# Nanobody mutations at the interface with a DUF4440 domain-containing protein

The target was a DUF4440 domain-containing protein from Pseudomonadota.

Target sequence: MKVTDPKNLNKHFNELFRADDLDGMMALYESSAVLCLASGHVLNGSEQIREQMKTLLALRGELTSEHLSCVQRDDLAMLHAKWQFKGSDSAGNAIDIGGYSSKLAKKGEDGAWRYVMDLPVAFRP

Starting nanobody (VHH), numbered sequentially along the chain: QVQLQESGGGLVQPGGSLRLSCAASGSLFPFYAVGWYRQPPGKQREWVATIYHDGSTNYADSVKGRFAISRDNAKNTVYLQMNDLKPEDTAVYYCNAWLFVLESWGQGTQVTVSS

Co-folded model of the target and the binder:
């Protein structure tokens, strides 16, 4: 899938997540993209990010996001969203986590926008 | 959210073996990725091995073929089997578990390899 408007990146990501389409989700990241957790733990490159996304899909929950802003300059866009993940483990216990994300996206030479940095932050306890 | 407790450290001679355990709380632990890290004396903490929820593993080059990481989800425990231990393996070993934005560290267990 080719995303030509960076405002649609999170929407497409969530649609692919709902469809259990890991390959589609990872196609929205550049191969050298980074995902940084608030703790400072860094996932370097799409392969490490893929393992995190595979785990999140295995929980079989619902990921939603509320668009907050998109600031675009030339081939760069900064996206802010409020996300929530709701599901249950294999024993039926509820899983309800949420937070805010800041993502940097870049328009490639093929005209497609992809994530290059992803900074998800959990709600404070 | 998940709480971690390492055990199994100790003093061992070169060539010996130890098995470290990382026991965890919480029903979500089977979905966590778990890594072992070590901090040698006077050095920075370094990655050793990771096991993911699906059982796949990855190792630092310095320990490949000597260390094996495994998990037993029924016991909420991850293990690090350390074979052919060398003096340079001396360190405090920490387990780390993460699931997306959720992350926890254990308190560490000392491994000392000396003759």
């Amino acid at each position: 899938m080719k995303v030509t408007d960076p405002k649609n990146l999170n929407k497409h990501f969530n649609e692919l997540f709902r469809a259990d389409d890991l390959d589609g989700m990872m196609a929205l990241y550049e191969s050298s993209a980074v995902l940084c957790l608030a703790s400072g733990h860094v996932l370097n490159g799409s392969e490490q990010i893929r393992e995190q996304m595979k785990t999140l899909l295995a929980l079989r929950g619902e990921l939603t996001s509320e668009h907050l802003s998109c600031v675009q300059r030339d081939d760069l866009a900064m996206l802010h969203a409020k996300w929530q993940f709701k599901g249950s483990d294999s024993a039926g216990n509820a899983i309800d986590i949420g937070g805010y994300s800041s993502k940097l996206a870049k328009k490639g030479e093929d005209g497609a926008w992809r994530y290059v940095m992803d900074l998800p932050v959990a709600f404070r306890p | 959210q998940v709480q971690l407790q390492e055990s199994g450290g100790g003093l061992v001679q070169p060539g010996g073996s130890l098995r470290l355990s990382c026991a965890a709380s919480g029903s979500l632990f089977p979905f966590y990725a778990v890594g072992w890290y070590r901090q040698p004396p006077g050095k920075q903490r370094e990655w050793v091995a990771t096991i993911y929820h699906d059982g796949s593993t990855n190792y630092a080059d310095s320990v490949k073929g000597r260390f094996a990481i495994s998990r037993d989800n029924a016991k909420n425990t991850v293990y690090l089997q350390m074979n052919d231990l060398k003096p340079e393996d001396t360190a405090v070993y920490y387990c780390n578990a993460w699931l997306f934005v959720l992350e926890s560290w254990g308190q560490g267990t000392q491994v000392t390899v000396s003759s």

Nothing was measured in a laboratory: the structures and the effect of each mutation were all computational predictions.

## Contacts across the three CDRs

Trial 1 introduced F31W/L99H into the starting nanobody and was predicted to impair binding. F31 in CDR1 had rested against target A58, L59 and D89, while L99 in CDR3 also met target L59. The variant could not be placed reliably on the target. A bulkier ring or a more polar side chain may have fitted poorly around that leucine, and the starting sequence remained the working design.

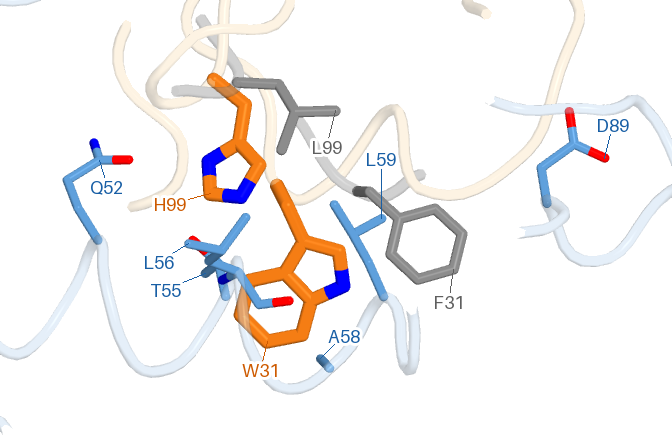
F31W/L99H near target T55, A58, L59 and D89, with old side chains in gray, new ones in orange and target residues in blue. In every panel, a dashed line is a polar contact in that particular model; the description keeps to bonds found in a majority of the models.

In trial 2, L28G/N58F was favored by the calculation. In CDR1, glycine gave up the contact of L28 with target I95 and formed a backbone hydrogen bond to target D89. In CDR2, N58 had lacked a steady partner, whereas phenylalanine lay against Q48 and E51 on a target helix, plausibly covering the carbon portions of these polar side chains. Binder Y52 and S56 gained hydrogen bonds to the same two residues, although S27 and F100 lost theirs to target N93 and Q52. Neither mutation could be credited alone, and both entered the working design.

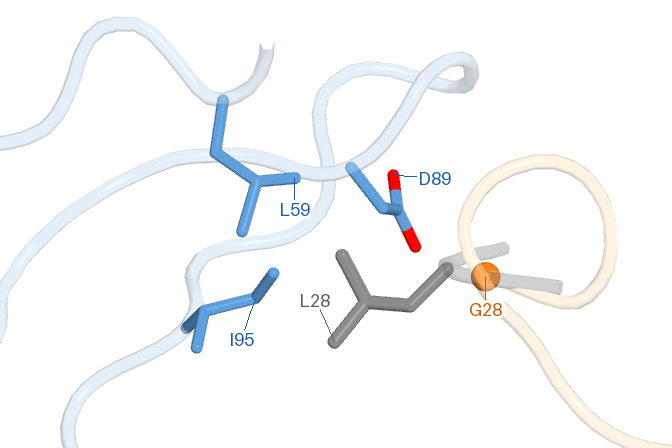
L28G beside target L59, D89 and I95.

F100A, in trial 3, was computed to be unfavorable and was not kept. The CDR3 phenylalanine had sat among target L56, W83, I97 and P120, a hydrophobic cluster well suited to a large ring. Alanine lost these contacts, and its backbone hydrogen bond to target Q52 apparently could not compensate.

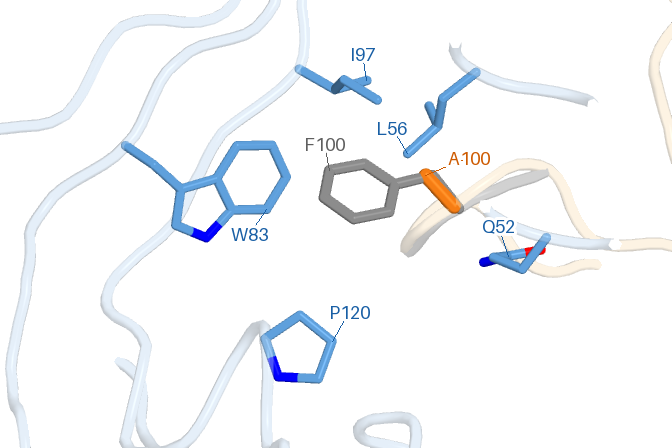
F100A among target Q52, L56, W83, I97 and P120.

Trial 4, F31V/F58I, was predicted to be strongly damaging. Binder F31 had spanned target T55, A58, L59, D89 and S90, and F58 had covered target Q48 and E51. No dependable model of the complex emerged, but shorter, β-branched side chains would be expected to cover less of both surfaces. The pair was discarded.

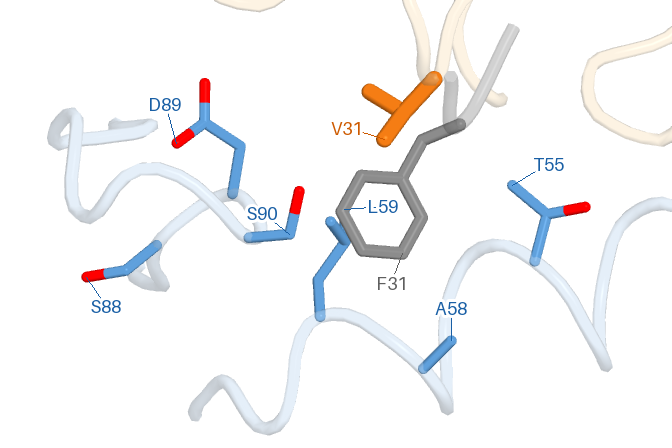
F31V near target T55, A58, L59, D89 and S90.

The calculation disfavored S27A/W98Y in trial 5. Binder S27 had only grazed target D89 and N93, and alanine settled against the latter. In CDR3, tyrosine kept the tryptophan's contacts with target L37 and H41 and added L43 and Q52. However, binder Y52 and S56 lost their hydrogen bonds to target Q48 and E51, and F58 lost its contact with Q48. The local gains may have come at the expense of CDR2, and neither mutation was retained.

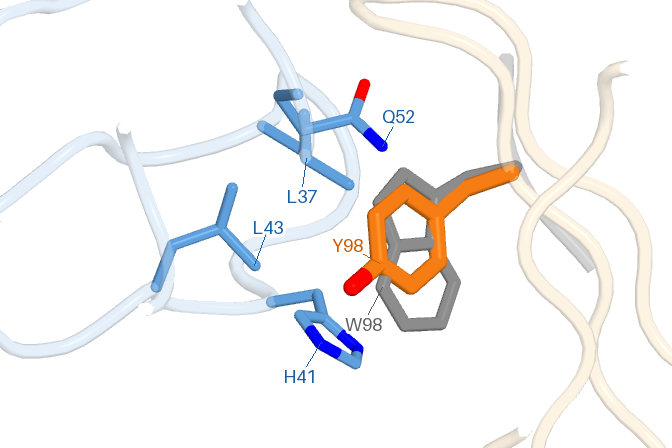
W98Y beside target L37, H41, L43 and Q52.

## CDR2 and the nonpolar stretch of CDR3

In trial 6, Y52H was predicted to impair binding severely. The CDR2 tyrosine had hydrogen-bonded to target Q48 and leaned on E51, whereas the histidine variant had no well-defined position on the target. A smaller, more polar ring was apparently a poor substitute against this helix, and Y52 stayed.

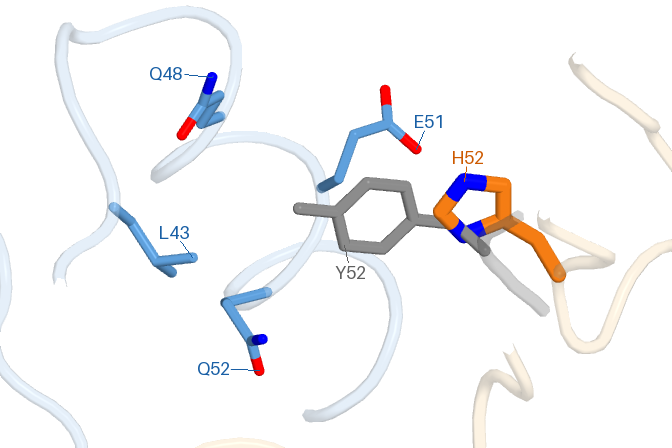
Y52H with target L43, Q48, E51 and Q52.

Trial 7 combined S56Y/L99R and was strongly disfavored by the calculation. It replaced the small CDR2 serine that hydrogen-bonded to target E51 and put a charge where leucine had touched target L59. Crowding at the first site or burial of charge at the second could have been responsible, but the modelled complex was too uncertain to tell. Both mutations were dropped.

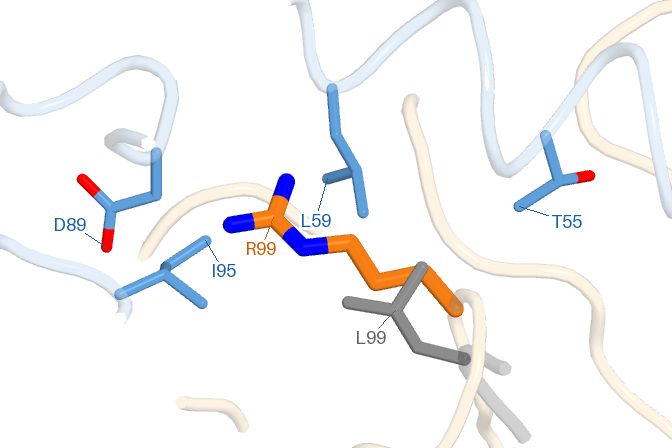
L99R near target T55, L59, D89 and I95.

V101Y/L102I was computed to be highly unfavorable in trial 8 and was not adopted. Binder V101 had fitted against target W83 and P120, with L102 against target I97. The new contacts could not be assigned. This hydrophobic surface may have had little room for either a much larger side chain or a differently branched one.

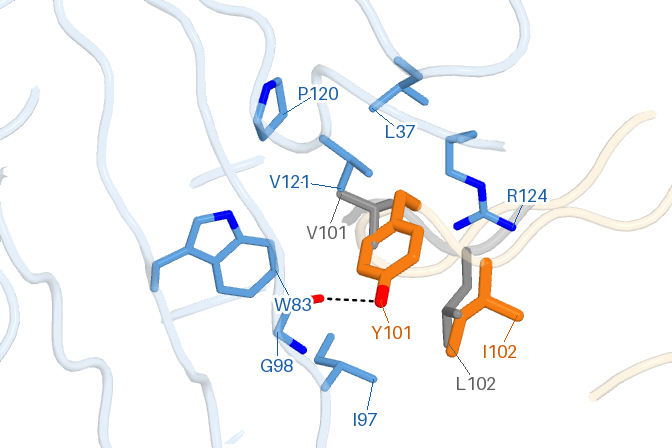
V101Y/L102I near target W83, I97, P120 and V121.

Trial 9, Y52L, was predicted to be very damaging. Leucine removed both the hydroxyl that could bond to target Q48 and the ring lying on E51, and no reliable binding arrangement was found. Taken with Y52H, this suggested that neither hydrophobicity alone nor just any ring sufficed. The working design was unchanged.

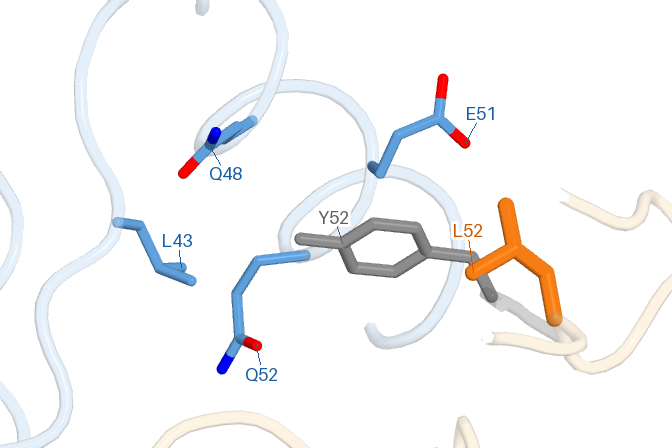
Y52L beside target L43, Q48, E51 and Q52.

The calculation strongly disfavored H53G in trial 10. The CDR2 histidine had both touched and hydrogen-bonded to target T55, and the glycine variant could not be positioned with confidence. Removing the side chain probably cost that contact and may also have made the loop more flexible. H53 was retained.

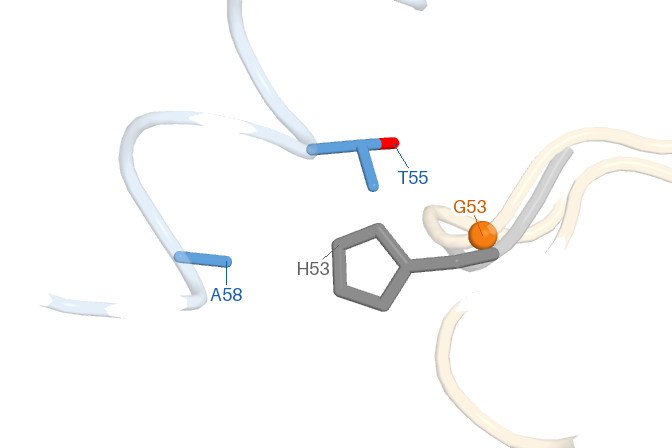
H53G, laid onto the pose of the working design, near target T55 and A58.

## CDR1 and the aromatic contacts

In trial 11, F31V alone was predicted to impair binding and was set aside. Valine still reached target L59, but no longer T55, A58, D89 or S90. Hydrogen bonds from binder G28, Y52 and S56 to target D89, Q48 and E51, respectively, also disappeared. The shorter side chain thus seemed to affect the seating of both CDR1 and CDR2. The penalty was milder than in trial 4, suggesting that F58I had added to the damage there.

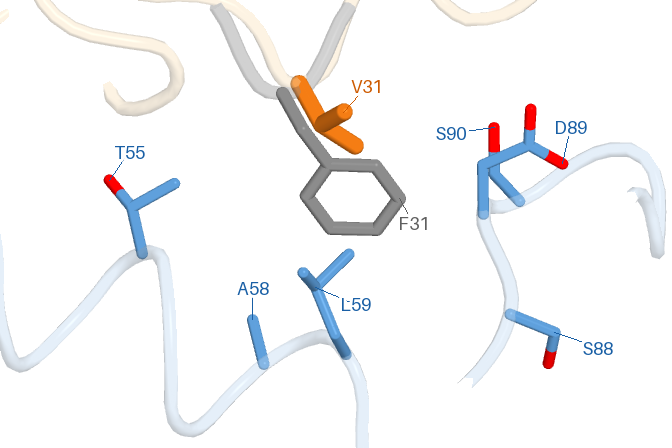
F31V with target T55, A58, L59, D89 and S90.

Y52H/F100V, in trial 12, was computed to be strongly unfavorable. It altered both the tyrosine facing target Q48 and E51 and the phenylalanine among target L56, W83, I97 and P120, leaving no trustworthy model of the interface. Because Y52H alone had carried a large penalty, little could be inferred about valine at position 100. Neither change was kept.

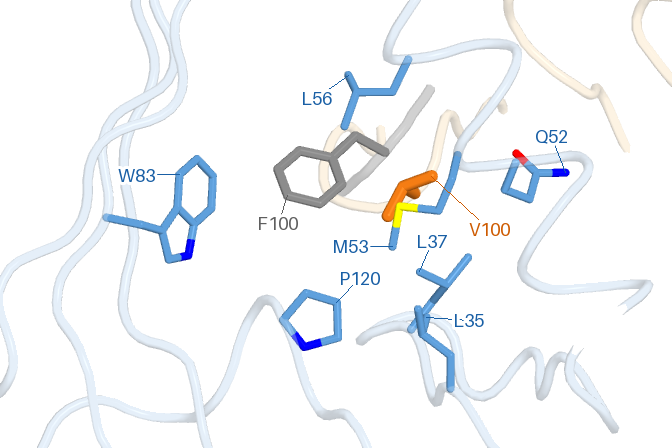
F100V among target L37, M53, L56, W83 and P120.

Trial 13 introduced G28R/S56R, which was predicted to be damaging. The backbone of binder G28 had hydrogen-bonded to target D89, and S56 to target E51. Although arginines could in principle pair with these acids, the variant had no clear placement to support such salt bridges. Their bulk may have outweighed any charge attraction, and the small residues remained.

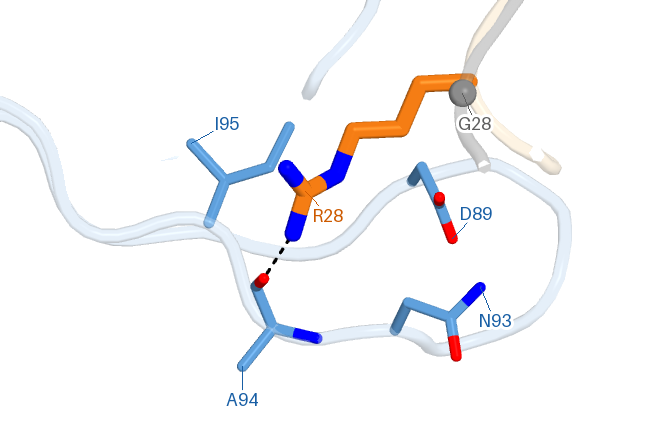
G28R near target D89, N93, A94 and I95.

In trial 14, Y52F was predicted to improve binding, and it joined the working design. Phenylalanine gave up the hydrogen bond to target Q48 but lay against both Q48 and E51. Binder S27 and F100 regained their hydrogen bonds to target N93 and Q52, and F100 also reached target F85. Meanwhile, G28 lost its bond to target D89, and F31 its contact with target T55. Alongside the histidine and leucine results, this implied that position 52 needed a six-membered aromatic ring, while the hydroxyl was dispensable.

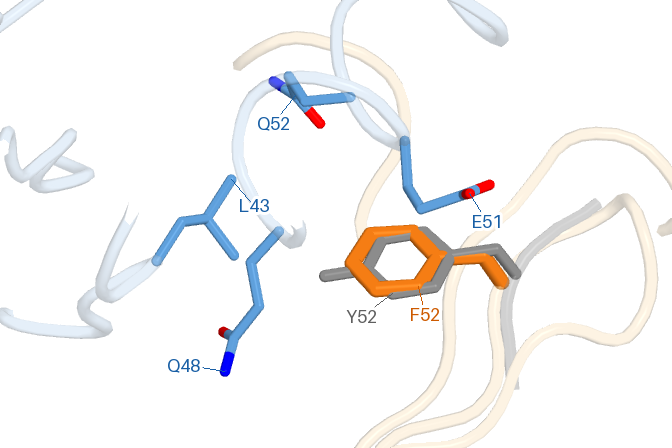
Y52F with target L43, Q48, E51 and Q52.

F31D/D54S was computed to be favorable in trial 15. Binder F31 had contacted target A58, L59, D89 and S90. Aspartate instead hydrogen-bonded to the backbone and side chain of target S90, despite lying near the like charge of D89. In CDR2, D54 had formed a salt bridge with target K54 but sat close to the acidic E51, and serine exchanged both interactions for a hydrogen bond to E51. The new bonds or the relief of repulsion at E51 could have explained the gain, but the mutations were not tested separately. Both were carried forward.

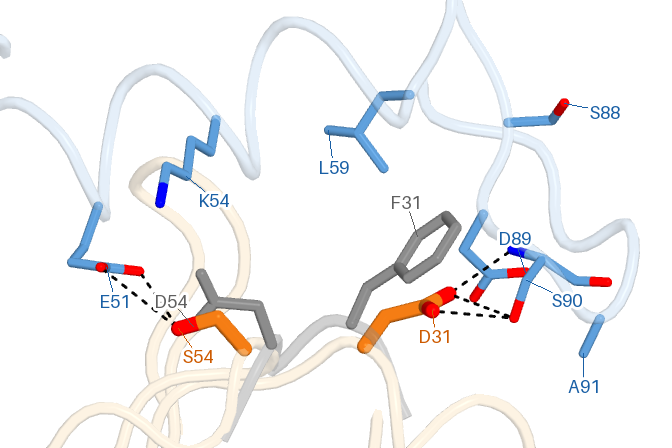
F31D/D54S near target E51, K54, D89 and S90.

## CDR2 along the target helix

Trial 16, H53P, was predicted to be advantageous and became part of the working design. By this stage the histidine made only marginal contact with target T55, whereas proline rested against it. Binder L99 and V101 gained contacts with target I95 and V121, while F52 lost its contact with target Q48. Unlike glycine, proline offers a compact nonpolar surface and restricts the backbone, either of which might have accounted for their opposite outcomes.

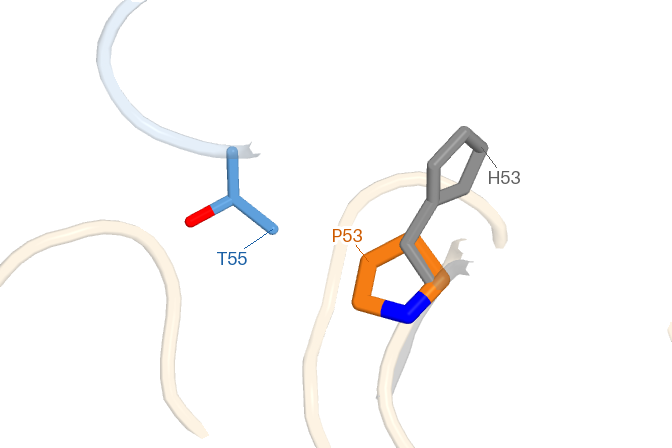
H53P beside target T55.

In trial 17, F58L was heavily disfavored by the calculation. The phenylalanine had stretched across target E47, Q48 and E51, but leucine reached only Q48. Binder F52 picked up a contact with target L43 as W98 lost it, and L99 no longer met target I95. A broad, flat side chain appeared to matter on this face of the helix, and F58 stayed.

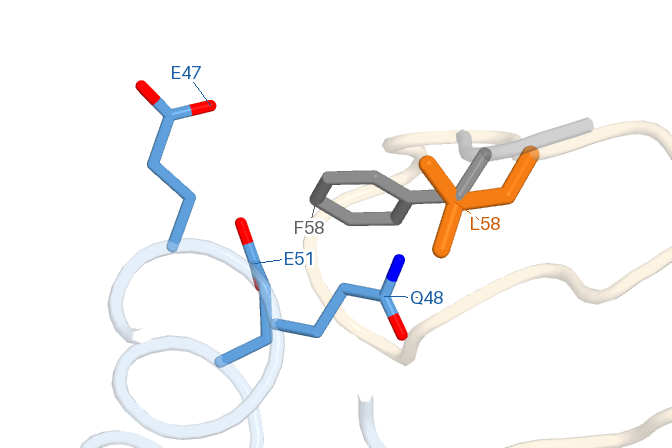
F58L with target E47, Q48 and E51.

S27D/F58L, in trial 18, was predicted to impair binding greatly. Aspartate preserved the serine's hydrogen bond to target N93 and added contact with A91. Leucine again touched only target Q48, and binder W98 and E103 lost contacts with target L43 and L37. S27D did not rescue F58L, although its own effect remained unclear, and the pair was rejected.

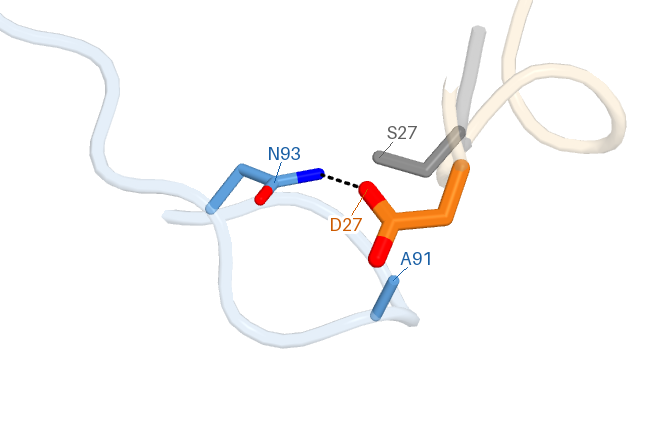
S27D beside target A91 and N93.

Trial 19, T50I/F52Y, was computed to be highly unfavorable. Isoleucine made fuller contact with target H41, which T50 had scarcely reached. Tyrosine stayed against target E51 and added a hydrogen bond to the backbone of Q48, while binder V101 lost contact with target V121. These changes did not readily explain so large a penalty. Its direction agreed with trial 14, but T50I may also have contributed, and neither mutation was kept.

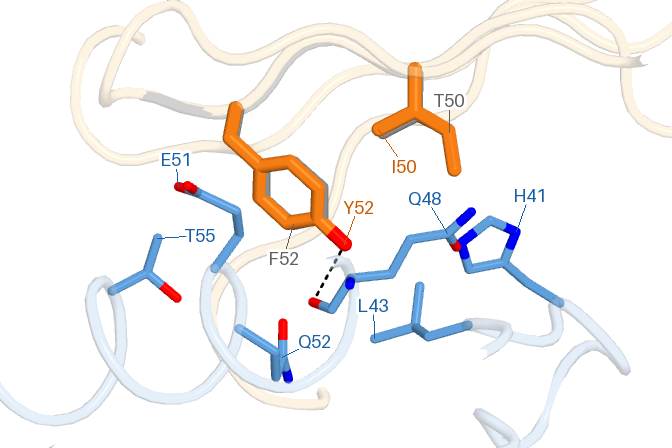
T50I/F52Y near target H41, L43, Q48 and E51.

## The whole interface

The best design was the one reached in trial 16. It carried L28G/F31D/Y52F/H53P/D54S/N58F and was strongly favored by the calculation over the starting nanobody.

Final sequence: QVQLQESGGGLVQPGGSLRLSCAASGSGFPDYAVGWYRQPPGKQREWVATIFPSGSTFYADSVKGRFAISRDNAKNTVYLQMNDLKPEDTAVYYCNAWLFVLESWGQGTQVTVSS

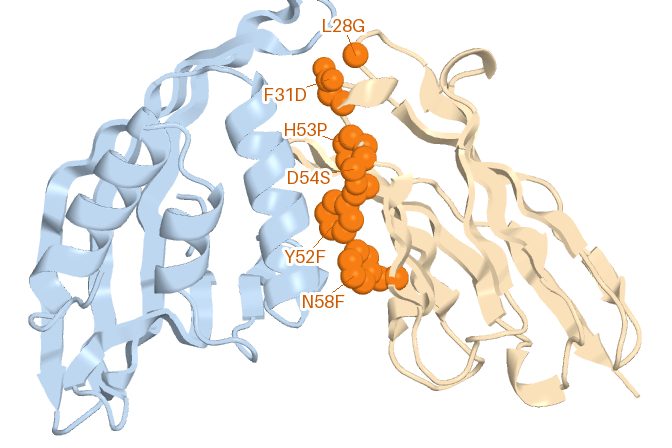
The final complex, with the target in pale blue, the binder in pale orange and side chains that differ from the start as orange spheres.

The predictions favored a nonpolar CDR3 on the target's hydrophobic surface. Binder F100 supplied a large ring against target L56, W83, F85 and I97, flanked by the aliphatic L99, V101 and L102, while W98 covered target L37, H41 and L43. Every variant that altered this stretch was disfavored, although only F100A was tested alone. Nearby, binder E103 and framework Y37 hydrogen-bonded to target S39 and H41, but neither was varied.

Along the target helix, the calculation preferred phenylalanine at binder positions 52 and 58 and proline at 53, against target T55. Small hydrogen-bonding serines at 54 and 56 faced target E51 in the best design. In CDR1, the polar S27 and D31 bonded to target N93 and S90, though the support for G28, D31 and S54 came only from paired mutations.

The predictions argued against smaller replacements for the rings at binder positions 52, 58 and 100, against glycine at 53 and against valine at 31. Less directly, they disfavored bulky residues at 56 and polar or charged ones at 99. An added hydrogen bond did not reliably signal a computed improvement, and preserving the fit of the aromatic side chains appeared to matter more.